Designing a minibinder for a Planktosalinus lacus beta barrel protein

The target is a protein from Planktosalinus lacus annotated as containing a transferrin-binding protein B C-lobe/N-lobe beta barrel domain. The sequence used here may be just one domain of it.

Target sequence: MACSSDDGNSDGDSGTQLYANFDLSGGGLEQGFYEGENPLVAINTNPEEGATVNWSTTRPSDEDPFWRLDIASAEGANYPLTVGTYTLGNIDDFIDGNADFYVAFQSYDVPPESLPYLWGGLGDVQGTLTVTEIQTGVLENGTMDIISGTFEFTASDNNIDGTINQPPLDDIIVTNGEFRAKMGTF

The starting minibinder, 63 residues long: GWIDFDFEEARRVAEEAKDELGPEAYEKAKNDSRLVLKYLARAGLVELRVKDKKIQLLVLPRR

The predicted pose of the binder on its target:
Amino acid sequence: MACSSDDGNSDGDSGTQLYANFDLSGGGLEQGFYEGENPLVAINTNPEEGATVNWSTTRPSDEDPFWRLDIASAEGANYPLTVGTYTLGNIDDFIDGNADFYVAFQSYDVPPESLPYLWGGLGDVQGTLTVTEIQTGVLENGTMDIISGTFEFTASDNNIDGTINQPPLDDIIVTNGEFRAKMGTF
Amino acid sequence: GWIDFDFEEARRVAEEAKDELGPEAYEKAKNDSRLVLKYLARAGLVELRVKDKKIQLLVLPRR
């Protein structure tokens, strides 16, 4: 049916438009609605070791992202992806089997300096990601899928005790995350 | 490229970047394998990922 955009590449039917968006607060970051570009679930498979699954999106508009969100797994965890709810944690939670995915959010746009700040990774993470729909073989002439879902989480600055030559930042809080992403094996 | 985490190597990176980290963070980092990773990543000196149930790091160029 209808295209949701007039930019030439949009056409109106079963929702081929891809997106990722969420509300963000905390962290000393600009609070509000964030829109990501090129949402992608990249699957790398090894028959003997299983799949790595990496969902990612980044700030639109230039060659250097000002922020980037990654939600990742490895070793066949959560592959093949199915409709359902998955737990989010930090790297240690994932390695220990206490989370289905680990989360990292990086930003270079935090005052007073434009340094790469990191929430999650090894900093604490709590949250969920829900896959609501998978449309198999609908893109790239039948070779790629569309996967849709929602997410929410909190994540802590890795400078949690303020001992690095930079002030510690508050947790970020991500809510109302929604995505419709391309998914494929690479 | 990406290398497996090695505490000795990470500690060496932290020592070279001692001024960026600050003396308190460096002293903690040299004695704690998780803190060294946290501090290096937060300072923009490495990126982290998981591969084969191991933490891998990518050492970034210093400014």

The site on the target includes a helical patch (I91, D92, F94, I95), strand residues such as Y102, Y117 and L118, and loops carrying E75, L122 and the stretch from D157 to L169. Every structure here comes from a model, and the effects on binding are predicted from those models rather than measured.

A script chooses the replacements, all in the binder. Each candidate is built on the incumbent, the best design so far, and compared with it.

1. Problem: What does E24H+A25Y+L37V+L48Y do to the interaction with the target? Solution: It is predicted to loosen it greatly, and the starting design stays. In the incumbent, E24 and A25 of the second helix rest against target T163, with A25 also reaching I164. L37, in the third helix, lies on target L122, and L48, in the first strand, meets I91 and L122. The candidate has no reliable bound structure, so its contacts are unknown. Tyrosine may be too bulky at either position, or valine too short, but the replacements cannot be judged separately.

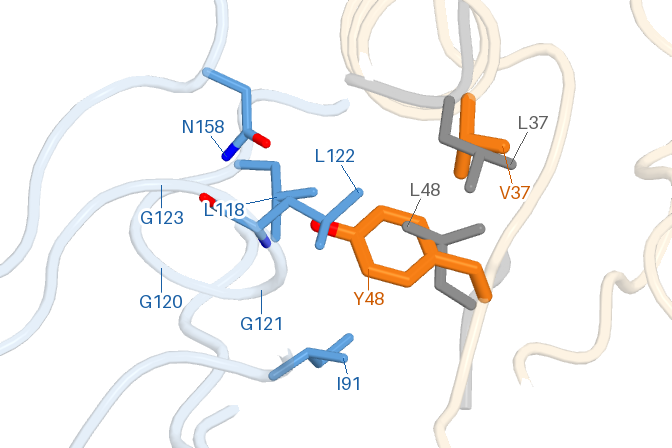
L48Y and L37V laid onto the incumbent's pose near target I91, L118 and L122, with old side chains gray, new ones orange and target residues blue. The close-ups each come from a single predicted structure, whose polar contacts are dashed; some don't hold up in repeat predictions, and the text doesn't count them.

2. Problem: Which way does binding move with R34H+K38V+R42G+R49Y? Solution: Steeply downward, by prediction, and the model cannot place the candidate with confidence. Along the incumbent's third helix, R34 forms a salt bridge with target D92, K38 lies against L122 and N158, and R42 pairs with D157. Binder R49, in the first strand, only grazes target Y102. Stripping positive charge from a face that meets acidic residues is a plausible cause, and glycine also tends to destabilize helices.

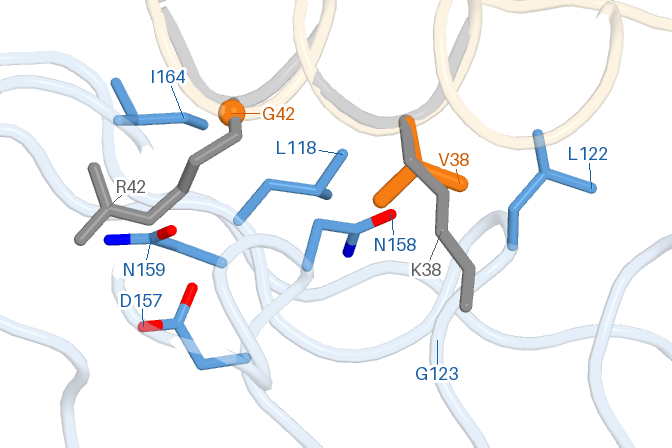
R42G and K38V laid onto the incumbent's pose, with target L122, D157, N158 and N159.

3. Problem: Keep, cut or indifferent on E20K+L37K+A41E+D52N? Solution: Cut; predicted binding is far worse, with no dependable pose. Binder E20 and D52 hydrogen-bond through backbone to target N165 and E75, respectively. D52 also sits near the like charges of target E49 and E75, so neutral asparagine looks reasonable there. However, L37K and A41E put charges beside target L122 and L118, which may outweigh any relief.

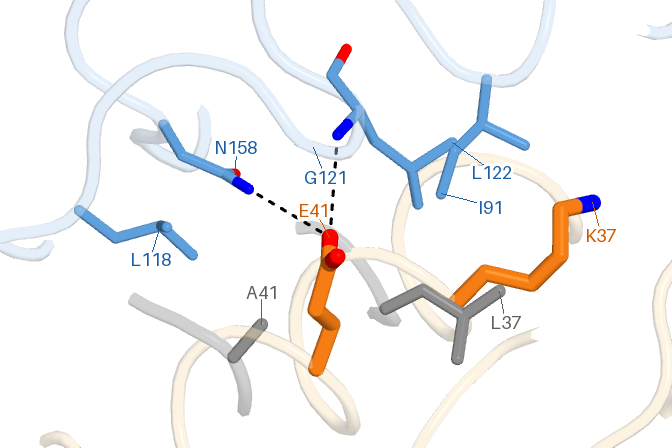
A41E and L37K, shown with target L118, L122 and N158.

4. Problem: How does L37K+A41E+R42M+R63E affect the interaction? Solution: It is expected to loosen it severely, and again no trustworthy complex emerges. The same charges appear beside the target's leucines, while methionine cannot reproduce the salt bridge from binder R42 to target D157. R63, at the binder's tail, has no lasting contact to lose. The third-helix replacements are the likelier culprits, though none is isolated here.

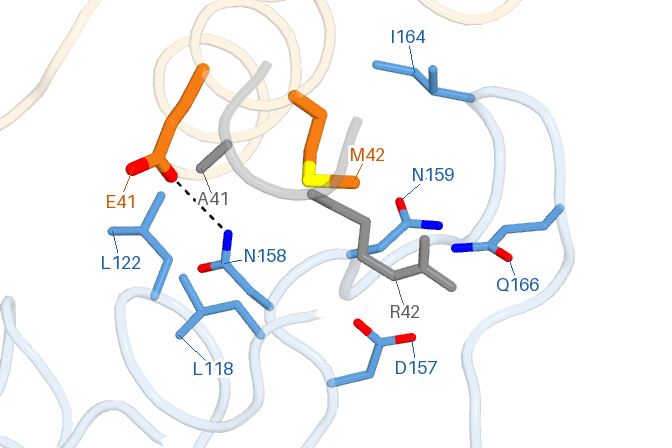
R42M and A41E, shown with target L118, D157, N158 and Q166.

5. Problem: In which direction does A43H take binding? Solution: Sharply downward in the prediction. A43 sits in the loop after the binder's third helix and makes no consistent contact with the target. The histidine candidate has no convincing pose. A larger ring may be hard to accommodate in this particular design, but the contacts do not explain the loss.

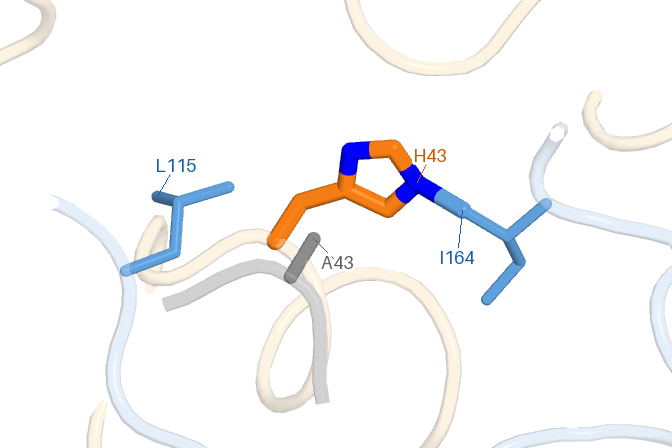
A43H, shown with target L115 and I164.

6. Problem: What is the call on R42L? Solution: Cut; modelled binding is much worse, and the pose becomes uncertain. Binder R42 lies against target Y117, N158, N159 and I164, pairs with D157 and hydrogen-bonds to Q166. Leucine offers a hydrophobic surface but lacks the reach, charge and hydrogen-bond donors. This single replacement suggests that the pocket needs arginine's polar tip, which also fits the glycine and methionine candidates.

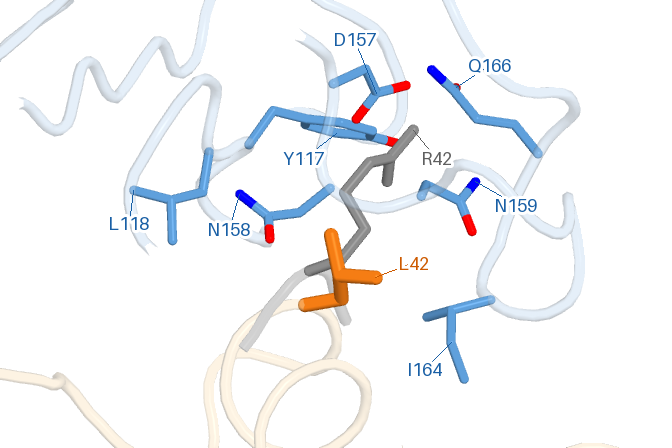
R42L, shown with target Y117, D157, N158 and Q166.

7. Problem: What happens to the interaction with K53Y? Solution: It is predicted to loosen a great deal, leaving no well-defined complex. K53, in the turn between the binder's strands, makes a backbone hydrogen bond with target E75. Such a bond does not call for a particular side chain, so it leaves the result unexplained. The turn may simply tolerate lysine better than a bulky ring.

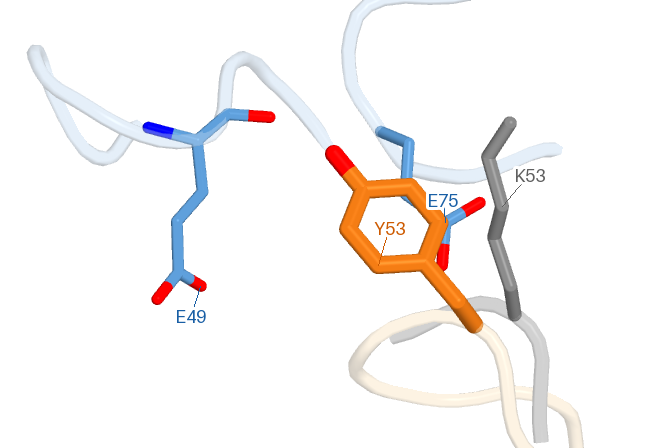
K53Y laid onto the incumbent's pose beside target E49 and E75.

8. Problem: Does V13M move binding up, down or neither? Solution: Up; predicted binding improves, and this candidate becomes the incumbent. Position 13 is in the binder's first helix, and neither valine nor methionine holds a contact with the target. Elsewhere, binder Y39 loses its hydrogen bond to target D161, so the contacts do not account for the gain. Methionine generally suits a helix better than beta-branched valine does, and may help the binder hold its shape.

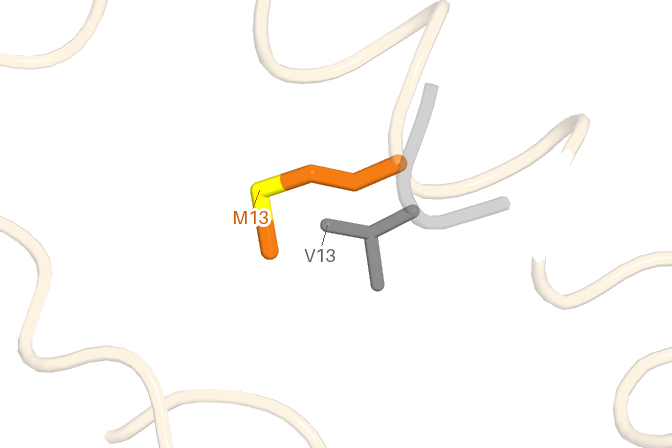
V13M, with no target residue near enough to be drawn.

9. Problem: Is L37Q one to keep, cut or shrug at? Solution: Cut; computed binding drops heavily. Binder L37 nestles against target L122, whereas glutamine hardly reaches it. Binder V50 picks up target A74, but E20 loses its backbone bond to N165 and R34 no longer packs against D92. The inference is that L122 wants a full-length hydrophobic partner, consistent with the earlier candidates carrying valine or lysine here.

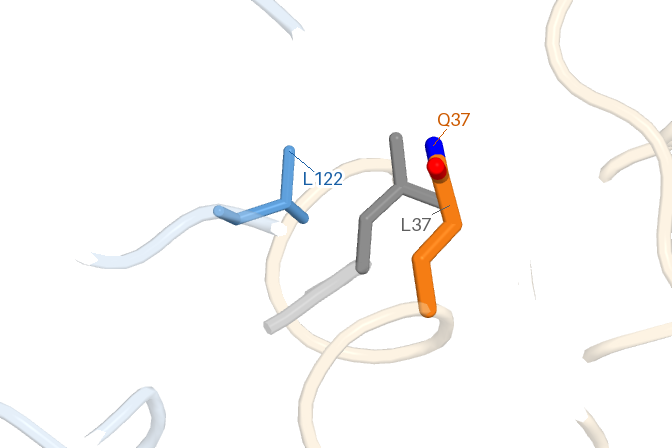
L37Q beside target L122.

10. Problem: What does V50L do to the interaction? Solution: It loosens it drastically in the model, which finds no secure pose. V50, in the binder's first strand, fits among target I91, F94, I95 and Y102 and makes a backbone hydrogen bond to Y102. Leucine is also hydrophobic, but it is longer and less inclined to form strands. Shape probably matters as much as greasiness in this pocket.

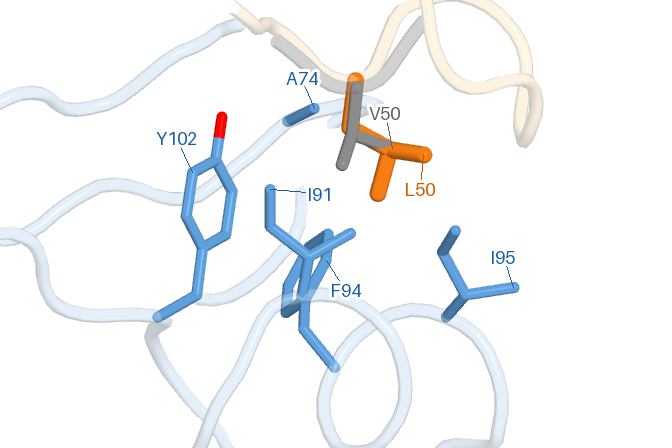
V50L laid onto the incumbent's pose among target A74, I91, F94, I95 and Y102.

11. Problem: Which way does binding go with R12E? Solution: There is no clear change in predicted binding, so the incumbent stays. Neither arginine nor glutamate at this first-helix position engages the target. Even a charge reversal seems to matter little at this spot away from the interface.

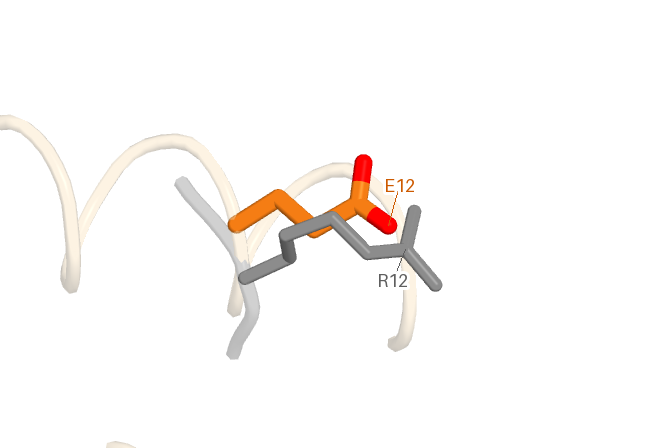
R12E, with no target residue close enough to show.

12. Problem: Keep, cut or indifferent on K38N? Solution: Cut; binding is expected to be far weaker, and no reliable pose is found. Binder K38 lays its long side chain against target L122 and N158. Asparagine is shorter, uncharged and less comfortable in a helix. Lost reach is a reasonable explanation, and would apply to the earlier valine too.

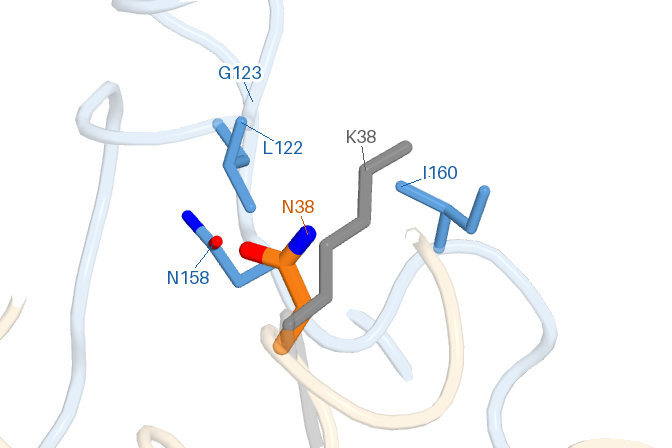
K38N laid onto the incumbent's pose near target L122, N158 and I160.

13. Problem: How does I3T+N31D+V36I+A43H change the interaction? Solution: It is predicted to tighten it, and all four replacements join V13M in the new incumbent. Binder positions 3 and 31, in loops, and 36, in the third helix, stay clear of the target. A43 only brushes target L115 and P116, while H43 rests on T163 and hydrogen-bonds to Q166.

The neighboring contacts shift too. Binder L21 gains a backbone bond with target I164, E24 meets G162 and A25 meets I160, while E20 lets go of N165 and both A25 and K28 leave T163. Histidine cannot take sole credit, since A43H alone fares badly in the starting design. Its value seems to depend on the surrounding sequence, which now includes M13.

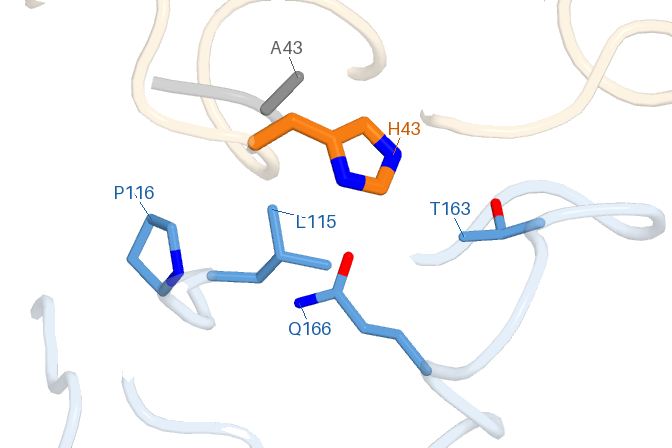
A43H, shown with target L115, P116, T163 and Q166.

14. Problem: In which direction does L35M shift binding? Solution: Upward; modelled binding improves, and the replacement is carried forward. Both leucine and methionine at this third-helix position lie against target I160, so the visible differences are elsewhere. Binder R42 gains a backbone-to-backbone hydrogen bond with target L118. H43 leaves T163 to rest on L115 and bond to the backbone of P116, and V50 loses its contact with A74. Flexible methionine may let the end of the helix settle more snugly against the target.

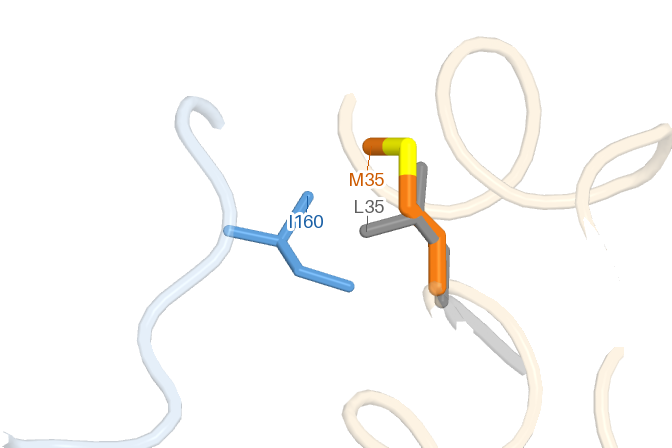
L35M beside target I160.

15. Problem: What is the call on K53R? Solution: Cut; predicted binding worsens greatly. Arginine keeps both the positive charge and the backbone bond to target E75. The losses are farther off: binder R42 gives up its bonds to the backbones of target L118 and Q166, and H43 its bond to P116. A bulkier residue in the turn may shift the whole binder, which would fit the tyrosine result as well, though the local contacts show no cause.

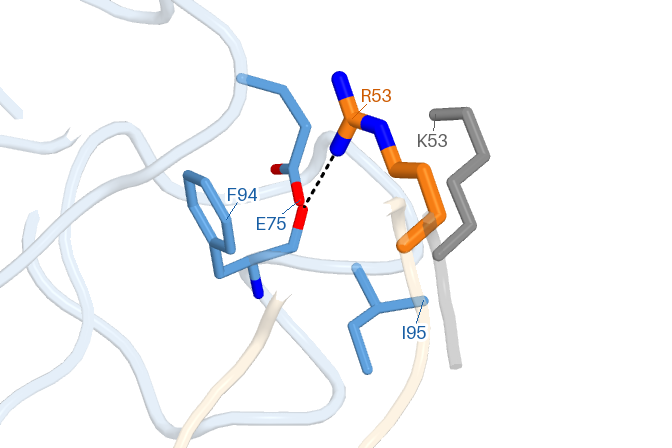
K53R, shown with target E75, F94 and I95.

The best design is candidate 14, which carries I3T+V13M+N31D+L35M+V36I+A43H. Its interface is modelled with confidence, and its predicted binding is far better than that of the starting design.

Final sequence: GWTDFDFEEARRMAEEAKDELGPEAYEKAKDDSRMILKYLARHGLVELRVKDKKIQLLVLPRR

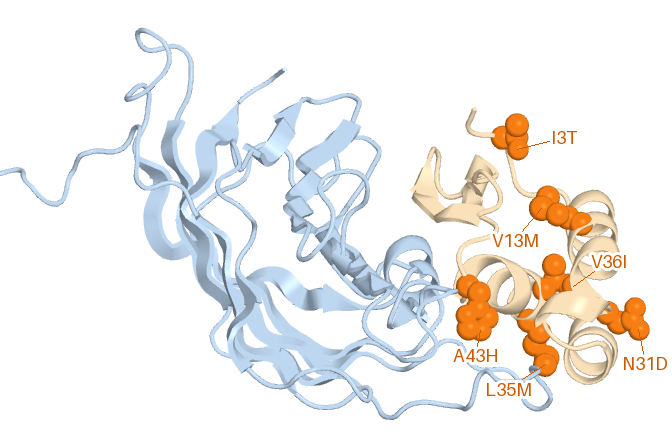
The whole final complex, with the target pale blue, the binder pale orange and side chains that differ from the start as orange spheres.

The predictions favor a binder whose third helix and first strand carry the interface. On the helix, they favor arginine at 42 to pair with target D157 and bond to the nearby backbone, a long lysine at 38 across L122, N158 and I160, leucine at 37 against L122, and methionine at 35 on I160. Binder R34 adds a salt bridge to target D92, though it is never tested alone. Histidine at 43 fits against target L115, P116, Y117 and Q166, but is favored only in the company of other replacements.

On the strand, the models favor compact valine at 50 in the target's pocket of I91, F94, I95 and Y102, with binder L48 covering I91 and L122 and lysine retained in the turn at 53. Away from the interface, they prefer methionine to valine at 13. They argue against polar residues at 37, shorter or uncharged ones at 38 and 42, and extra bulk at 50 or 53, even when the replacement looks conservative.